# Tuning a minibinder against a Methanosarcinales phosphoesterase

A proline in a surface loop lies at the heart of the binding site on this target, a phosphoesterase from Methanosarcinales. A 64-residue minibinder meets it with two helices and the loop between them. Every statement about binding here is a prediction drawn from a modelled interface, so neither structures nor outcomes are measured.

Target sequence: MIGILSDSHDNITALETAVDFFNDEKVELVLHAGDVVSPFMAKTLSKLDCPFKISFGNNDGDRITLQKRTSEVGGTAEDFIDIVYRKKRIGMVHGTNQAIVGALIRSDIFDIVISGHTHTPLVNRTKTLHINPGEVSGVLTGKKTVALLDQDELRAEIITL

Starting binder: QTYESLSPEHRAAFRRAFEKGKRSREAGFSVEDAARFFVRKMDQETGGSLEPSFLRRLFLEFLQ

In silico complex, binder last:
């Protein structure tokens, strides 16, 4: 089980709620599709009981400090996440350029593609499972959402916090 | 300090944190980042009672 979130935008309370939810669900890995914003948020993410990775979003303005603070707590932050986990290949990008998201899906390289940016939750399956967890912040939609991914079954669920 | 000098409670915490550190390696984390994650979890579970450098060396030893 993988926890997926995005677009937390310095909403500390909402991010803490997401962290508590993922810890209660005992997720094995957390993937954040970007727009964390302040490097200070790495402290909140460090409360996760599992490892985490961040892809940089368009509002992540101090990427050097965010990467440093994330590394200090055993996480990673980079532009594009490409991993193999439990025999599934996962690609994650924030999705500022939606053409890149489409190219990843059409490549047929990935079992799962994760994106954020739009703040709109999405689970769509072609040959590739595409997940957007929506926004943790709730700023644009009024709804605070995350996703749970069962990577073995290639199923995802959008969860309203 | 050695692994053999750990209390039963600290050994239990070590086993839990080490399993999670190994899982981070499976998810493509570097050895360095996995070690930092492990040390952080041990610090949280033991209330900061063990030296970070000692914990890091143990993690690297057991990872081999």
């Amino acid at each position: 089980m993988i926890g997926i979130l995005s677009d937390s935008h310095d909403n500390i309370t909402a991010l803490e709620t997401a962290v508590d939810f993922f810890n209660d669900e005992k997720v094995e890995l957390v993937l954040h599709a970007g727009d964390v914003v302040s490097p200070f948020m790495a402290k909140t993410l460090s409360k996760l009981d599992c490892p985490f990775k961040i892809s940089f979003g368009n509002n992540d303005g101090d990427r050097i400090t965010l990467q440093k603070r994330t590394s200090e707590v055993g996480g990673t932050a980079e532009d594009f996440i490409d991993i193999v986990y439990r025999k599934k290949r996962i690609g994650m990008v924030h999705g500022t350029n939606q053409a890149i998201v489409g190219a990843l899906i059409r490549s047929d390289i990935f079992d799962i593609v994760i994106s954020g940016h739009t703040h709109t939750p999405l689970v769509n399956r072609t040959k590739t499972l595409h997940i957007n967890p929506g926004e943790v912040s709730g700023v644009l939609t009024g709804k605070k959402t995350v996703a749970l991914l069962d990577q073995d079954e290639l199923r995802a669920e959008i969860i309203t916090l | 300090q050695t692994y053999e000098s750990l209390s039963p409670e600290h050994r239990a915490a070590f086993r839990r944190a080490f399993e999670k550190g190994k899982r981070s390696r499976e998810a493509g984390f570097s050895v360095e980042d996995a070690a930092r994650f492990f040390v952080r979890k041990m610090d949280q579970e033991t209330g900061g009672s063990l030296e970070p450098s000692f914990l890091r060396r143990l993690f690297l030893e057991f990872l081999q």

The proline is target P51, and three binder residues rest against it: S24 in helix 1, F29 in the loop and F37 in helix 2. Helix 1 also reaches target E28, L29, D49 and Y85, while helix 2 meets target S46, D49 and S71 through V73. Each variant is made from the working design, meaning the best binder so far.

1. The binder with R40H is predicted to outbind the starting design by a wide margin. In helix 2, R40 lies against target S46 and V73 and hydrogen-bonds to both backbones. Histidine gives up the bond to V73 but still touches both residues and adds a second bond to S46, suggesting that a compact polar ring suits this spot. Elsewhere, the salt bridge to target D49 passes from binder K41 to K20, K41 bonds to the target S46 backbone, and binder D33 loses its bond to target S71. R40H is carried forward.

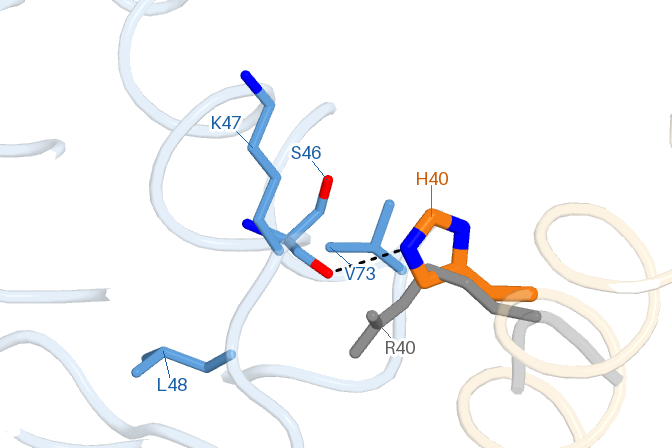
R40H beside target S46, K47, L48 and V73, with the old side chain gray, the new one orange and target residues blue. These views use one predicted model apiece and draw its polar contacts as dashes; some don't hold up in repeat predictions, and the text doesn't count them.

2. The F37H form of the binder is predicted to grip the target far less tightly than the working design. F37, in helix 2, covers target C50, P51 and G74, whereas the variant has no reliable modelled placement. Histidine is smaller and more polar, and probably covers this largely nonpolar patch poorly. F37 stays.

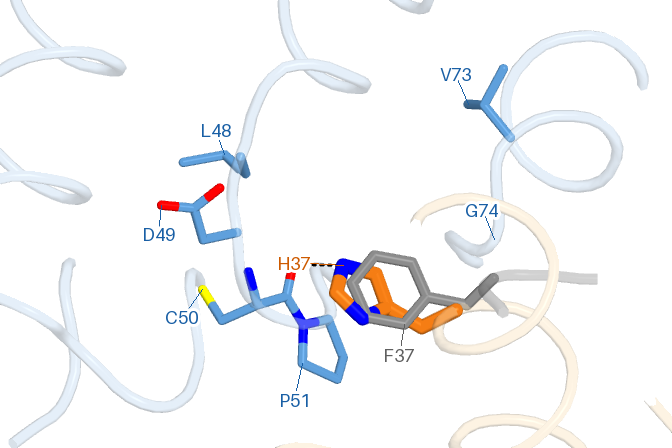
F37H with target D49, C50, P51 and G74.

3. With K20N and F29N, the binder's predicted affinity falls sharply. N20 makes no lasting contact where lysine paired with target D49. F29 spreads across target L29, P51, F52, K53, G75 and T76, but asparagine retains only P51 and bonds to the target E28 backbone. The binder shifts, and new backbone bonds from its A27 to target Y85 and R86 come with lost bonds to target S71 and S46. Losing the ring is a likely cause, though the two changes cannot be separated. Neither is kept.

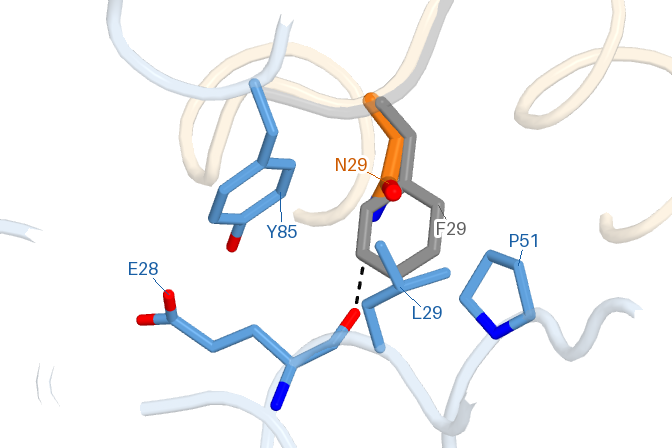
F29N near target E28, L29, P51 and Y85, with the old binder laid onto the new pose.

4. The binder with R36T and K41M roughly matches the working design in predicted binding. In helix 2, threonine trades arginine's hydrogen bond to target S71 for packing against target E72, V73 and G74. Methionine trades lysine's bonds to the target S46 and L48 backbones for contact with target D49, which binder K20 now holds by a backbone bond instead of a salt bridge. New packing may offset the lost polar contacts. The working design is unchanged.

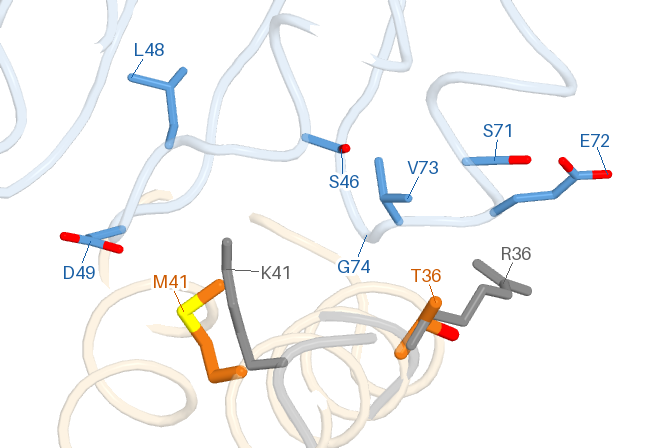
R36T and K41M with target S46, L48, D49 and S71 through G74.

5. The F29Y and K41N form is expected to hold the target much more loosely. One change adds a hydroxyl to the loop's ring, and the other shortens the side chain that reaches the target S46 and L48 backbones. No dependable arrangement emerges, so contacts cannot show which change is responsible. Both are dropped.

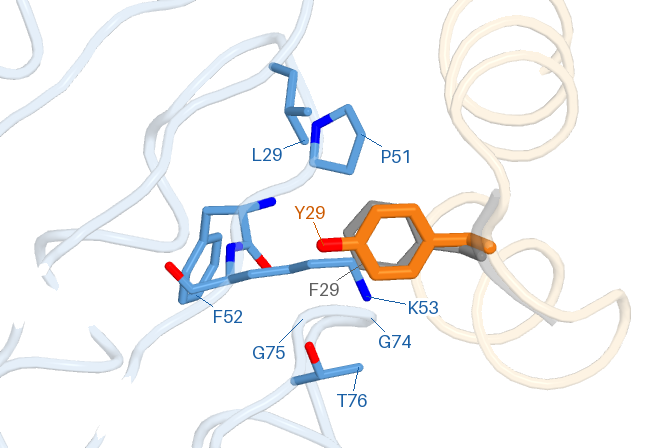
F29Y among target L29, P51, F52, K53 and T76, with the variant laid onto the earlier design's pose.

6. When F29D and D33I are made together, computed affinity holds about steady. Aspartate gives up the ring's broad packing but forms a salt bridge with target K53. In helix 2, where D33 only grazes the surface, isoleucine settles against target S71, G74 and T76. Binder R23 also gains contact with target P51 and Y85, and binder A27 makes a backbone bond to target K53. Together these gains appear to make up for the ring, but with no net advantage the pair is not adopted.

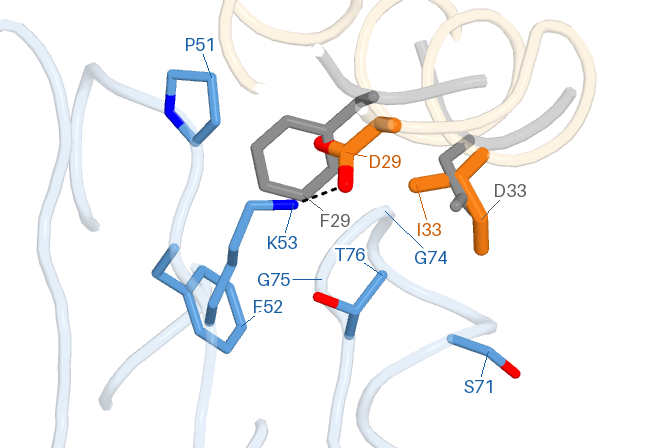
F29D and D33I with target P51, K53, S71, G74 and T76.

7. The binder with K20M and S24T is predicted to fall far short of the working design. In helix 1, methionine removes the charge that pairs with target D49, and threonine adds a methyl group where serine sits against target P51. Crowding at the proline is plausible, but the variant cannot be placed with confidence and neither change is tested alone. Both are set aside.

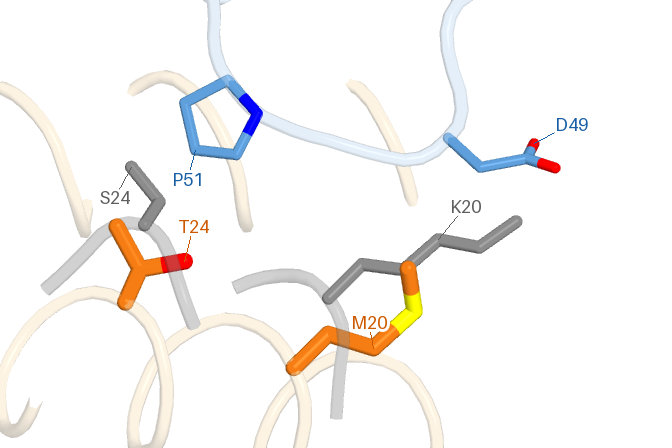
K20M and S24T beside target D49 and P51.

8. The F37Y form has a much weaker predicted grip. Tyrosine keeps the ring's contacts with target C50, P51 and G74 and adds hydrogen bonds to the target D49 and C50 backbones, so the contacts do not explain the loss. Perhaps stripping water from the hydroxyl costs more than those bonds return. F37 is retained.

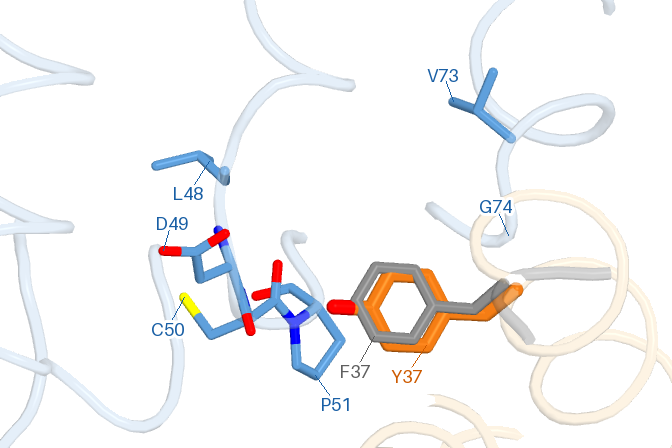
F37Y with target D49, C50, P51 and G74.

9. With F29Y as the only change, predicted affinity drops steeply, and the binder finds no convincing position on the target. The hydroxyl alone is thus enough to cause a loss like that of variant 5. The surface around target P51, F52 and K53 may fit phenylalanine too closely to accept a polar extension of the ring. F29 stays.

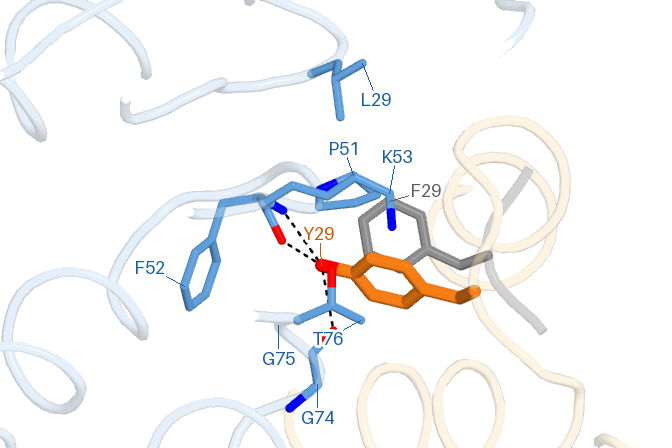
F29Y among target L29, P51, F52, K53, G75 and T76.

10. The binder with K20P and D33S is predicted to outbind the working design. P20 only brushes target D49 through P51, and S33, like the aspartate before it, skims target G74 through T76. The salt bridge to target D49 returns to binder K41, which releases the target S46 backbone. Binder F37 gains contact with target D49, and binder E26 with target Y85. The benefit may therefore be indirect, through neighbours settling differently, and cannot be assigned to either change alone. Both join R40H in the working design.

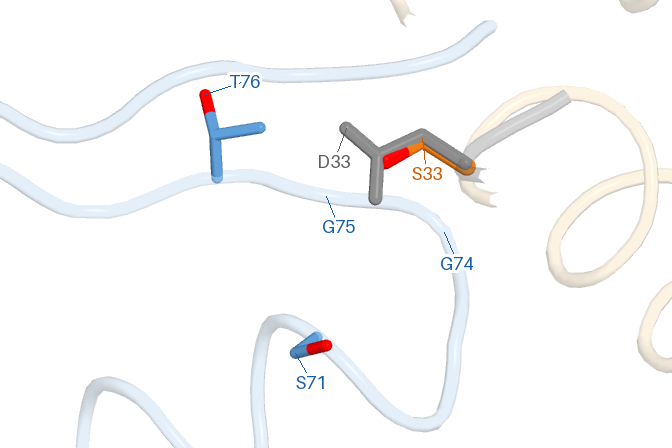
D33S near target S71, G74, G75 and T76.

11. The F29L and K41H form is computed to grip far less tightly, and its placement is uncertain. Leucine is hydrophobic but lacks the flat face that phenylalanine presents around target P51. Histidine, shorter than lysine and mostly neutral, is unlikely to preserve both the salt bridge to target D49 and the bond to the target L48 backbone. Either change could be costly, and neither is kept.

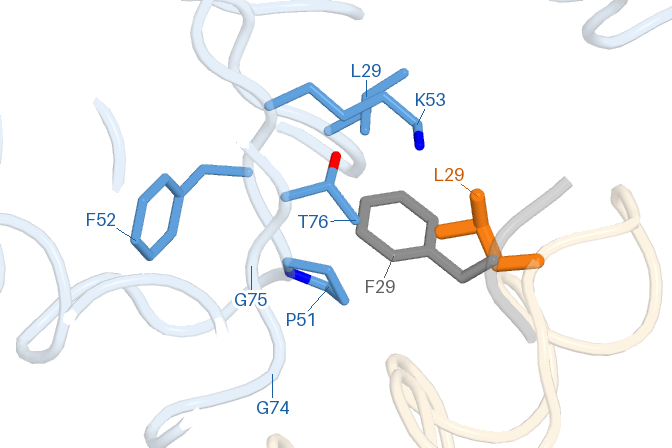
Binder F29L among target L29, P51, F52, K53 and T76, with the variant laid onto the earlier design's pose.

12. Modified by S33A and F37R, the binder loses much of its predicted affinity and has no trustworthy bound model. S33 has little contact to lose, whereas F37 lies across target D49, C50 and P51. Given variants 2 and 8, putting a charged, flexible chain in place of that ring is the likelier cause, even with an aspartate nearby. The pair is discarded.

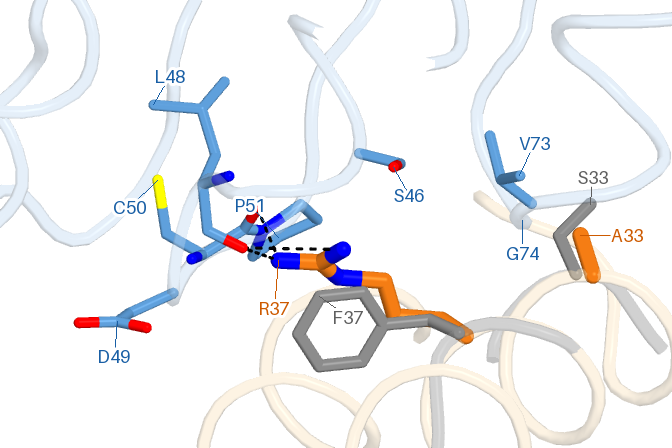
F37R and S33A with target D49, C50, P51, V73 and G74.

13. The binder with R36Y is predicted to underperform the working design badly. R36 hydrogen-bonds to target S71, and with tyrosine no reliable complex is modelled. Variant 4 gives up the same bond at no net cost, so the trouble may lie in fitting a bulky, rigid ring here. R36 remains.

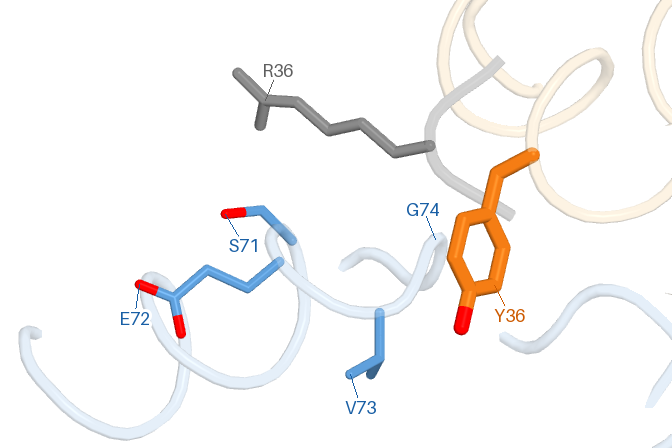
R36Y beside target S71, E72, V73 and G74.

14. The E26M and F29H form is expected to bind far more weakly. In helix 1, methionine scarcely reaches target Y85, on which glutamate rests. In the loop, histidine keeps target K53 and T76 but loses target L29, P51, F52 and G75. Both positions shed packing, so both may contribute, and neither change is retained.

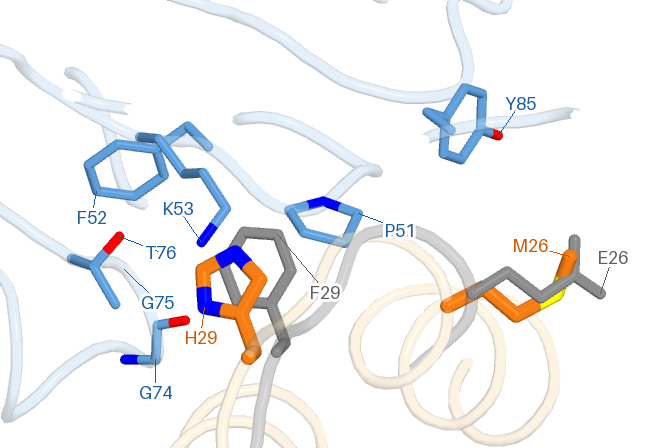
F29H and E26M with target P51, F52, K53, T76 and Y85.

15. After F29I and R36T, computed affinity falls a long way, leaving no well-defined complex. Branched isoleucine probably cannot reproduce the ring's reach across target L29, P51 and T76, and threonine is likely too short to bond to target S71. Since R36T is tolerated in variant 4, albeit in a different setting, suspicion falls mainly on F29I. Both are dropped.

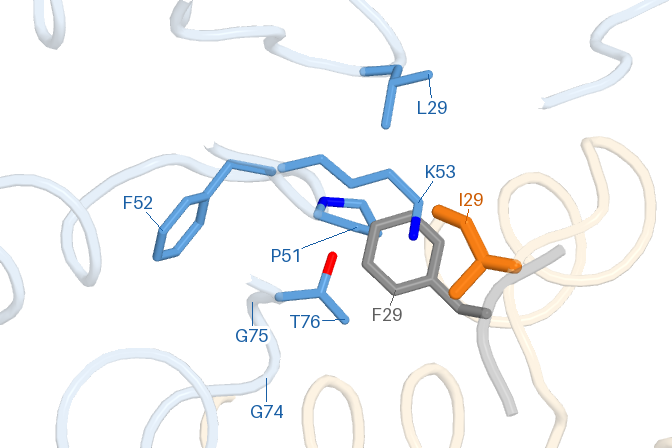
F29I among target L29, P51, F52, K53, G75 and T76.

16. The binder with H40R, which restores the starting residue, underperforms the working design in the prediction. Arginine keeps a hydrogen bond to target S46 and contact with target V73, but loses histidine's packing and backbone bond at S46. A new bond from binder R36 to the target S71 backbone apparently does not compensate. This agrees with variant 1, and H40 stays.

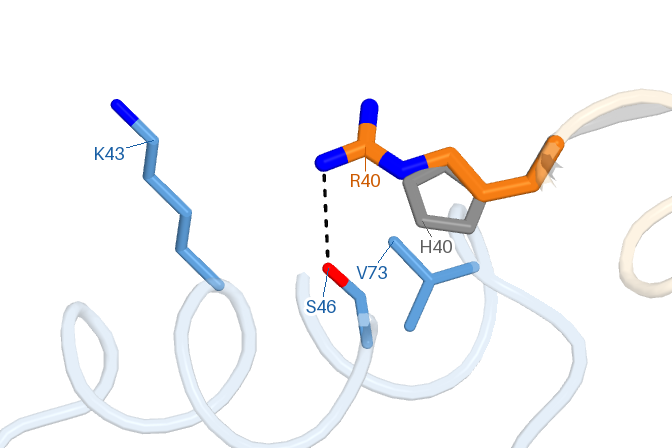
H40R beside target K43, S46 and V73.

The best design overall is variant 10, which carries K20P, D33S and R40H. It is predicted to bind far better than the starting binder, and its interface is modelled with confidence.

Final binder: QTYESLSPEHRAAFRRAFEPGKRSREAGFSVESAARFFVHKMDQETGGSLEPSFLRRLFLEFLQ

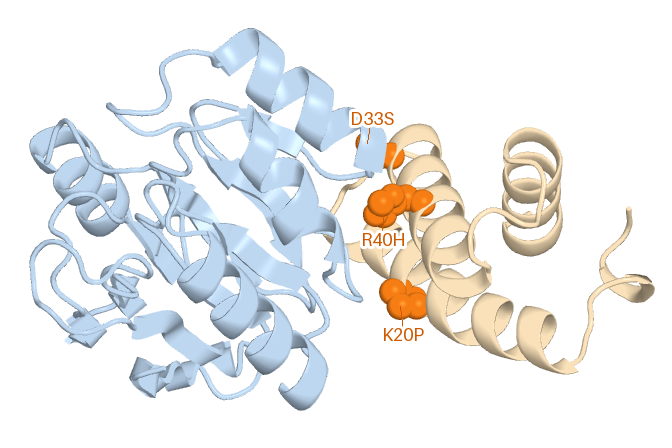
The final complex, with the target pale blue, the binder pale orange and side chains that differ from the start as orange spheres.

For this target, the predictions favor two phenylalanines, binder F29 and F37, around target P51, with small S24 and A27 packing alongside. Every variant replacing F37 fares much worse. So does every variant replacing F29, except F29D with D33I, which breaks even with a salt bridge to target K53 and new packing nearby. Even tyrosine is best avoided at both ring positions.

Around that core, the models favor histidine at binder position 40 to engage target S46, and a lysine paired with target D49, finally supplied by binder K41. Binder R36 reaches target S71, and threonine is tolerated there alongside K41M, while tyrosine is disfavored. Binder positions 20 and 33 need little direct contact, and the predictions prefer proline and serine there, as a pair, to the original charged residues.